The target is a UspA domain-containing protein from Reinekea: MYQHILAPIDVSVPTIGEQILEKALFHLRYGNADITLLAVAPVKADENAIDEIRSQLMAFAEHHIAANEGRIHLKVSQGLPSDQVLKTATDIQAGAIFIGSHRGGGSQLGRPTLGSTAAKICSQAECDVVVVKAS

The starting design is a 90-residue minibinder: SKEEVVKEFVDYLEKIKEKSSPKKRERLGRAIKAIKRSKVPEEELKSNFENLKEAVKSPDGYRKILRKLSGDFTRGEILLLLAAHIIFNN

In silico complex, binder last:
Amino acid sequence: MYQHILAPIDVSVPTIGEQILEKALFHLRYGNADITLLAVAPVKADENAIDEIRSQLMAFAEHHIAANEGRIHLKVSQGLPSDQVLKTATDIQAGAIFIGSHRGGGSQLGRPTLGSTAAKICSQAECDVVVVKAS
Amino acid sequence: SKEEVVKEFVDYLEKIKEKSSPKKRERLGRAIKAIKRSKVPEEELKSNFENLKEAVKSPDGYRKILRKLSGDFTRGEILLLLAAHIIFNN
Repeated sequence: MYQHILAPIDVSVPTIGEQILEKALFHLRYGNADITLLAVAPVKADENAIDEIRSQLMAFAEHHIAANEGRIHLKVSQGLPSDQVLKTATDIQAGAIFIGSHRGGGSQLGRPTLGSTAAKICSQAECDVVVVKAS
Repeated sequence: SKEEVVKEFVDYLEKIKEKSSPKKRERLGRAIKAIKRSKVPEEELKSNFENLKEAVKSPDGYRKILRKLSGDFTRGEILLLLAAHIIFNN
């Protein structure tokens, strides 16, 4: 049973984030897992841009935090997404990383493909990776 | 006791809720419910309540709490962030 799940969230596409979180919430509700939501700011983001990302992540998470009694945690880091996800998974000793199969939006050409960030995470993670097929 | 800390925290938020717009009142109601149900230890809950009261005294208080998201945090700190977020945002 997972004790801690890492769920990277693209705050610019909250509908995908909700689908990923929905799958992770099962393990919170029926298991003993806490969930960390991670937003990764671009390498060149200044402090104001990072603050905006923090606010967007909090706005995304507000209802979920309230409904789950503080068992949803938030983290914002800056850098390359796959690197920050892998680093964070190690730092929090995540048992699983829950990710989407591609960057965002719907399918391209009617078939979802594994994006380069997701592929790198699946290849390099030292814990379980759950690919959520957002549709 | 934990019950006394919860009551003080809830009473503080209820006063803010009564002066808030209908939408903010609903959001504060959910935060109050989360605090009442929390399994956070008494000392942690008390510390976070004191930190909330201090943070609301200045315009920078919410931003300082929000910037802690770059580090590790406890469940009590997340409940603090929830309350602060709602107080500072319409």

The site comprises a target helix bearing Glu47, Asp51, Arg54, Met58 and Glu62, a loop containing Glu69, and a strand that includes Ile72 to Val76. It presents charged side chains, nonpolar surface and backbone available for hydrogen bonding. The binder meets it with helices 2, 4 and 5 and the loop joining the last two. All structures and binding outcomes here are computational predictions, not measurements. Each step mutates the parent, the best design so far.

The first step, Ser38→Thr, leaves predicted binding about the same. In the binder loop after helix 2, serine has no steady partner, whereas threonine hydrogen-bonds to target Glu69. Binder Ala34 meanwhile loses contact with target Ala66, which may offset the gain. The parent is unchanged.

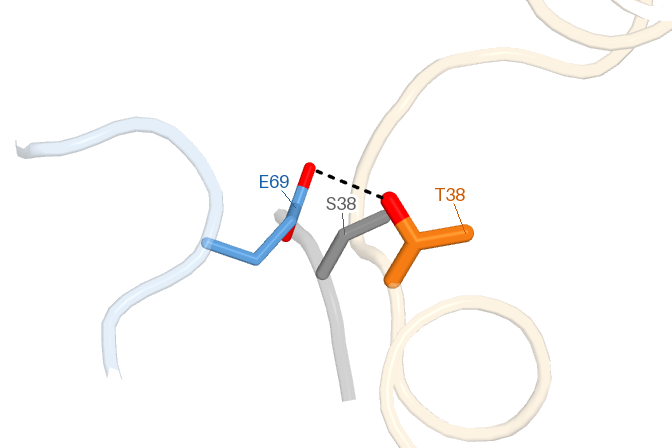
Ser38→Thr beside target Glu69, with the old side chain gray, the new one orange and the target blue. Dashes in these pictures mark polar contacts in a single prediction; the discussion ignores those that don't recur across predictions.

With Phe73→Gln, computed binding again holds roughly level. The phenylalanine, in the loop between binder helices 4 and 5, only grazes target His73 and Leu74. Glutamine hydrogen-bonds through its backbone to the former and through its side chain to the latter's backbone, while binder Leu82 leaves target Met58. The mutation is not kept.

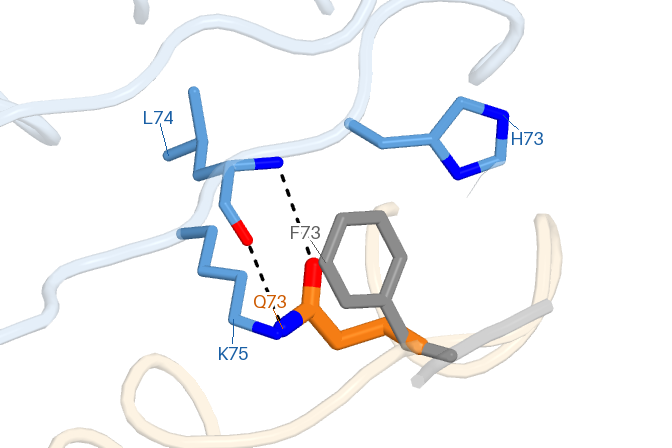
Phe73→Gln with target His73, Leu74 and Lys75.

Arg37→Lys + Ser70→Asn is expected to be a weaker binder. On helix 2, the shorter lysine scarcely reaches target Glu69, against which the arginine rests. Binder loop residue 70 exchanges its hydrogen bond to target Arg54 for one from its backbone to target Lys75. Either mutation could be responsible, and a new salt bridge from binder Arg63 to target Asp51 does not compensate.

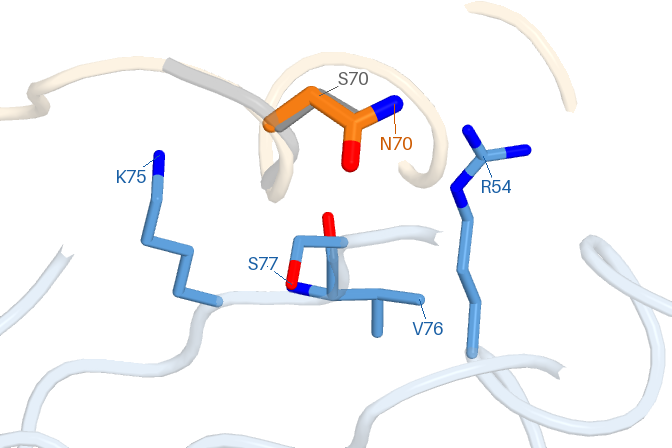
Ser70→Asn with target Arg54, Lys75, Val76 and Ser77.

For Arg27→Phe + Arg67→Ser, predicted affinity falls sharply. In the parent, Arg27 on helix 2 forms a salt bridge with target Glu62, and Arg67 on helix 4 pairs with target Glu47 and Asp51. Removing both positive charges plausibly explains the fall, but the variant cannot be placed reliably on the target, so its contacts are unknown.

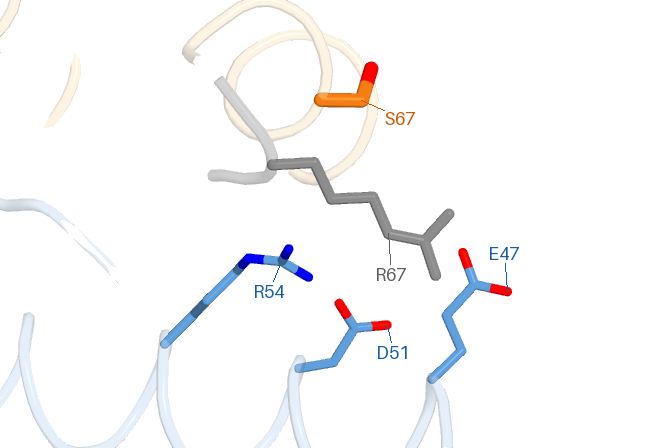
Arg67→Ser, with the variant laid onto the parent's pose, beside target Glu47, Asp51 and Arg54.

Arg37→His + Arg75→Ala makes little difference to predicted binding and is set aside. Histidine only brushes target Glu69. On helix 5, alanine gives up a salt bridge to target Asp34 and packing against target Gly70 and Arg71, but also removes a positive charge near that arginine. Lost attraction and relieved repulsion may roughly cancel.

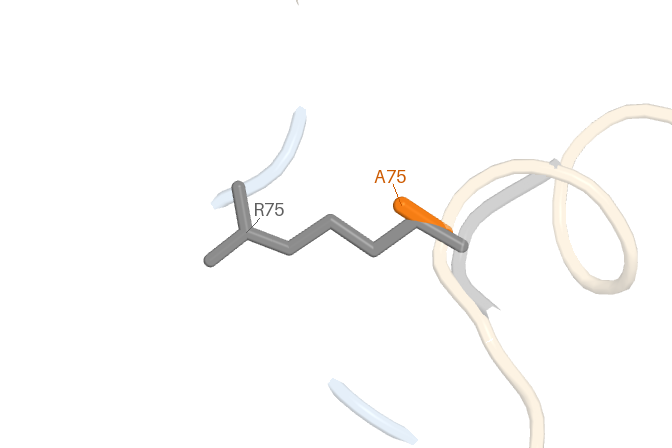
Arg75→Ala, with the parent laid onto the new pose and no target residue near enough to draw.

With Phe73→Met, computed binding goes up, and this variant becomes the parent. Methionine itself only grazes target His73, so its direct contacts explain little. Binder Ile78, however, now packs against target Leu74. A flexible side chain in place of a rigid ring may let this region settle against the strand.

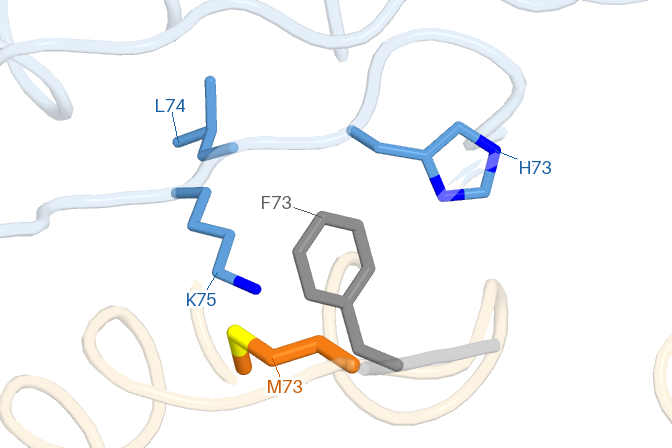
Phe73→Met with target His73, Leu74 and Lys75.

Predicted binding is weaker after Leu69→Glu. This binder loop leucine lies against target Arg54, Leu74 and Val76 and shares a backbone hydrogen bond with the valine. Glutamate trades all of these for a salt bridge to target Lys75. Charged groups are already well solvated by water, so the ion pair probably cannot repay the lost packing and backbone pairing.

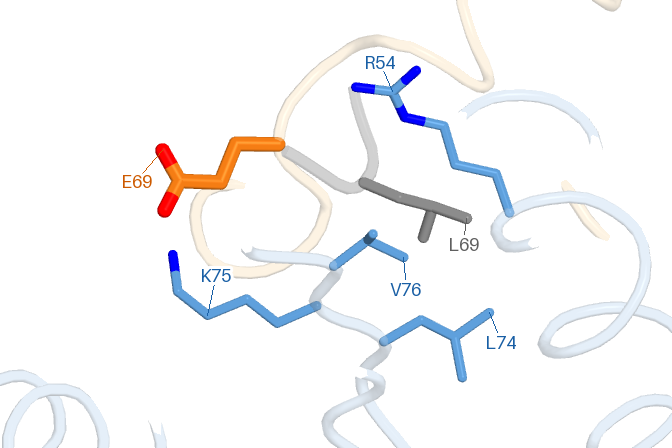
Leu69→Glu with target Arg54, Leu74, Lys75 and Val76.

Arg27→Glu is expected to be a far weaker binder. The salt bridge and packing with target Glu62 give way to neighbouring negative charges, and binder Ile86 also loses contact with that glutamate. As a single mutation, it points to the importance of charge complementarity here.

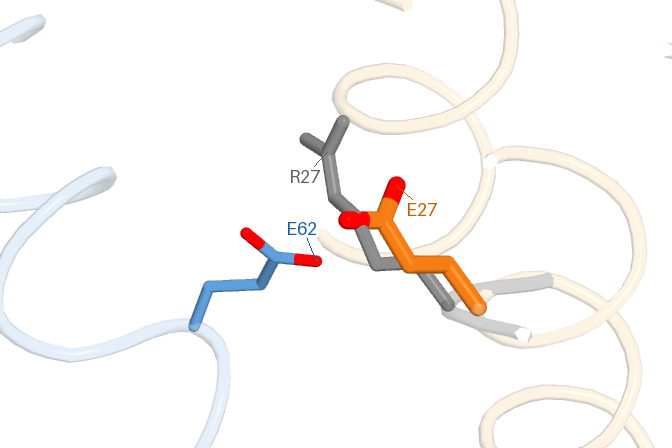
Arg27→Glu with target Glu62.

Computed binding goes down steeply with Arg27→His + Leu66→Glu. Histidine, usually neutral, offers target Glu62 a hydrogen bond but no salt bridge. On helix 4, Leu66 covers target Arg54 and Ser55, whereas glutamate keeps only the arginine contact and brings negative charge toward an acid-rich helix. The two effects cannot be separated.

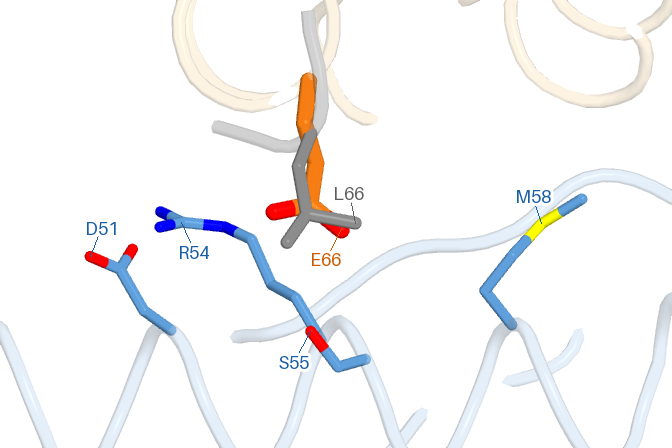
Leu66→Glu with target Asp51, Arg54, Ser55 and Met58.

After Arg67→Asn + Leu69→Lys, predicted binding is much weaker. Asparagine hydrogen-bonds to target Arg54 but forfeits the salt bridges to target Glu47 and Asp51. Lysine finds no steady partner, abandoning the leucine's packing and backbone bond along the strand. Both losses may contribute.

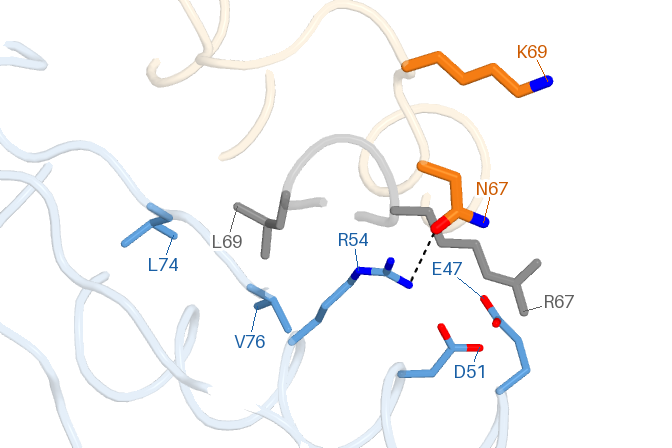
Arg67→Asn + Leu69→Lys with target Glu47, Asp51, Arg54, Leu74 and Val76.

With Ile78→Val + Ile86→Phe, both on helix 5, predicted affinity falls. Valine, one carbon smaller, still touches target Ile65 but no longer reaches His73 and Leu74 on the target strand. Phenylalanine rests on target Glu62 as the isoleucine does, while binder Arg27 loses its packing there. A gap at one position or crowding at the other could account for the result.

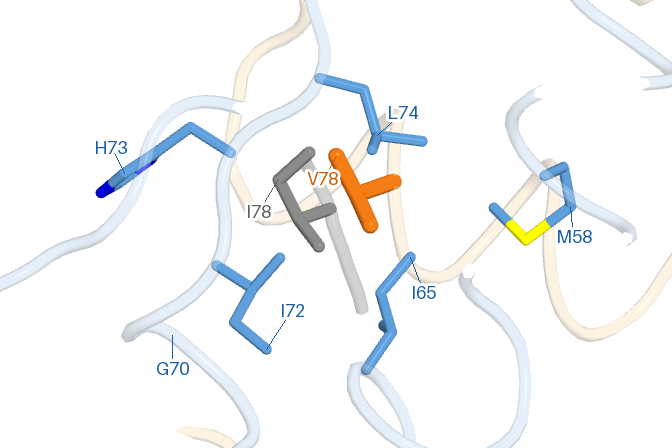
Ile78→Val with target residues including Met58, Ile65, His73 and Leu74.

Leu66→Tyr + Gly71→Tyr is expected to be a much weaker binder. Both new residues gain contacts: Tyr66 reaches target Asp51 and hydrogen-bonds to target Ser55, while Tyr71, in the loop, touches target Ile50 and pairs with the backbone of target Val76. Yet binder Arg67 loses its salt bridges to target Glu47 and Asp51. The bulky rings may gain their contacts at the cost of more valuable ones.

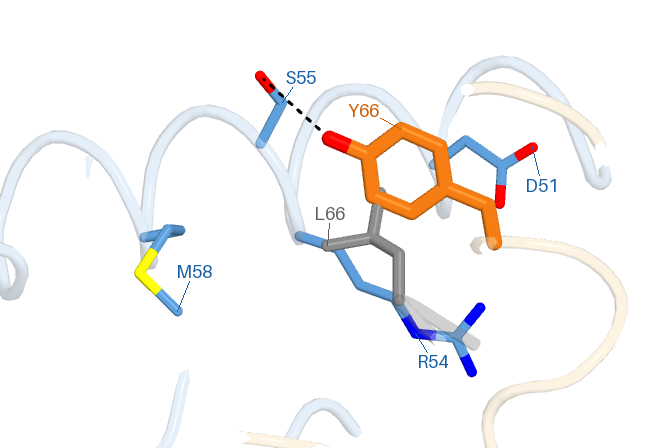
Leu66→Tyr with target Asp51, Arg54, Ser55 and Met58.

For Arg27→Phe alone, predicted affinity falls a long way. The ring lies against target His63 instead of pairing with target Glu62, which also loses its contact with binder Ile86. Repulsion is therefore not needed for a large loss at this position, and this mutation may explain much of the earlier result with Arg67→Ser.

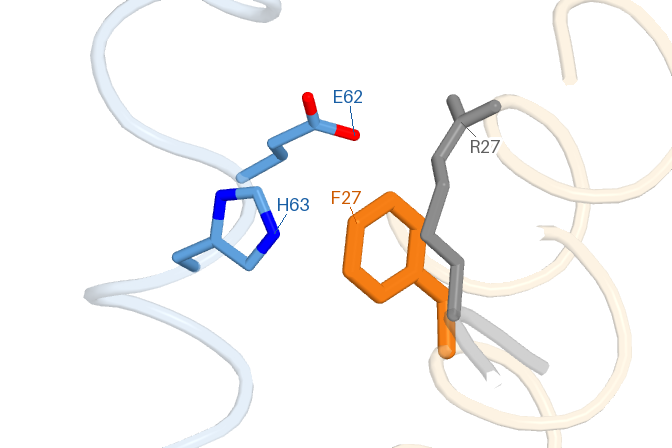
Arg27→Phe with target Glu62 and His63.

Asp72→Trp + Ile86→Arg sends computed binding far down. In the binder loop, tryptophan replaces a salt bridge to target Lys75 with packing against target Thr36, Lys75 and Ile92. The new arginine forms a salt bridge with target Glu62, but binder Arg27 stops packing there. The lost ion pair and competition between the arginines are both possible causes.

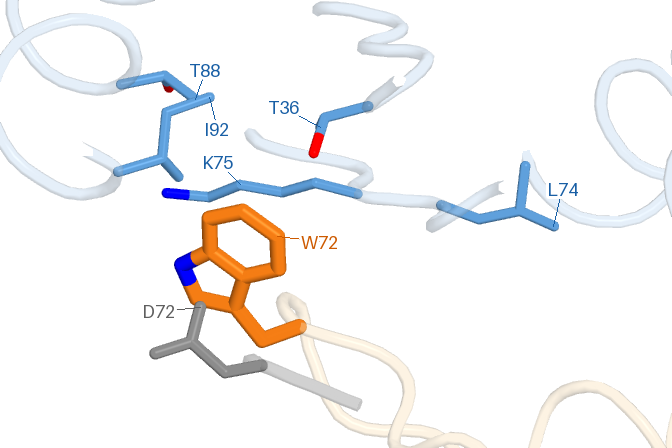
Asp72→Trp with target Thr36, Leu74, Lys75, Thr88 and Ile92.

Predicted binding is far weaker with Arg27→Ile + Leu66→Phe. Isoleucine touches target Glu62 but cannot balance its charge. Phenylalanine keeps the contact with target Arg54 and exchanges target Ser55 for Met58, which binder Leu82 no longer touches. The outcome fits the other replacements of Arg27, although the ring may add its own cost.

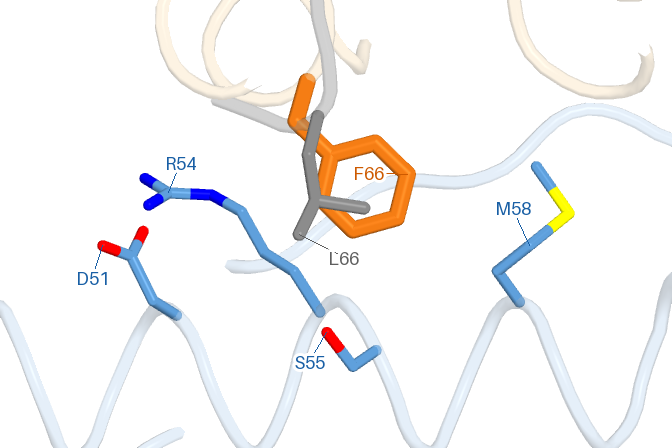
Leu66→Phe with target Asp51, Arg54, Ser55 and Met58.

With Lys23→Glu + Ser38→Thr, predicted affinity rises, and both mutations are kept. Position 23, on helix 2, has no steady target contact before or after. Thr38 hydrogen-bonds to target Glu69, which also gains a salt bridge from binder Arg75 and packing from binder Leu79, while binder Arg37 bonds to the backbone of target Ala66. This cluster may underlie the gain. Since Ser38→Thr alone changes little in the starting design and Lys23→Glu is never tried alone, neither can take sole credit.

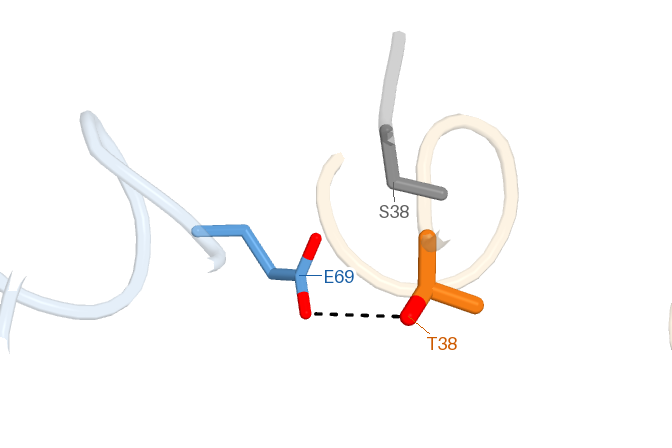
Ser38→Thr with target Glu69.

The best design thus carries Lys23→Glu + Ser38→Thr + Phe73→Met and is expected to be a far stronger binder than the start, with a confidently modelled interface. Its sequence is: SKEEVVKEFVDYLEKIKEKSSPEKRERLGRAIKAIKRTKVPEEELKSNFENLKEAVKSPDGYRKILRKLSGDMTRGEILLLLAAHIIFNN

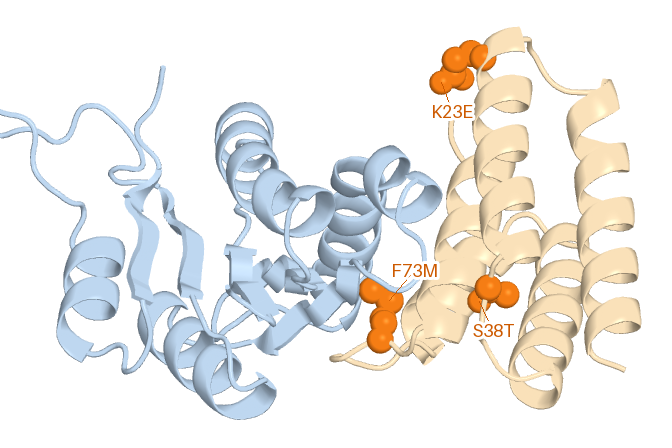
The whole final complex, with the target pale blue, the binder pale orange and the side chains that differ from the start as orange spheres.

The predictions favor a binder that places positive charges against the acidic residues of the target helix and nonpolar side chains between them. The clearest preference is for arginine at binder position 27, opposite target Glu62: every variant replacing it has far weaker predicted binding. Binder Arg67 appears to serve target Glu47 and Asp51 similarly, though that evidence comes from paired mutations. Binder Leu66 covers target Arg54 and Ser55, while Ile78, Leu81, Leu82, His85 and Ile86 of helix 5 cover the surface around target Met58, Glu62 and Ile65.

Along the target strand, the predictions favor leucine at binder position 69, methionine at 73 and a loop able to pair backbone to backbone. In the final complex, binder Gly71 and Met73 pair in this way with target Val76 and Leu74. Around target Glu69, the favored arrangement is a hydrogen bond from binder Thr38 and a salt bridge from binder Arg75, seen with glutamate at binder position 23. The changes to avoid are removing the charge at binder position 27 or 67, introducing one at 69, and adding bulk that wins new contacts while disturbing established salt bridges or packing.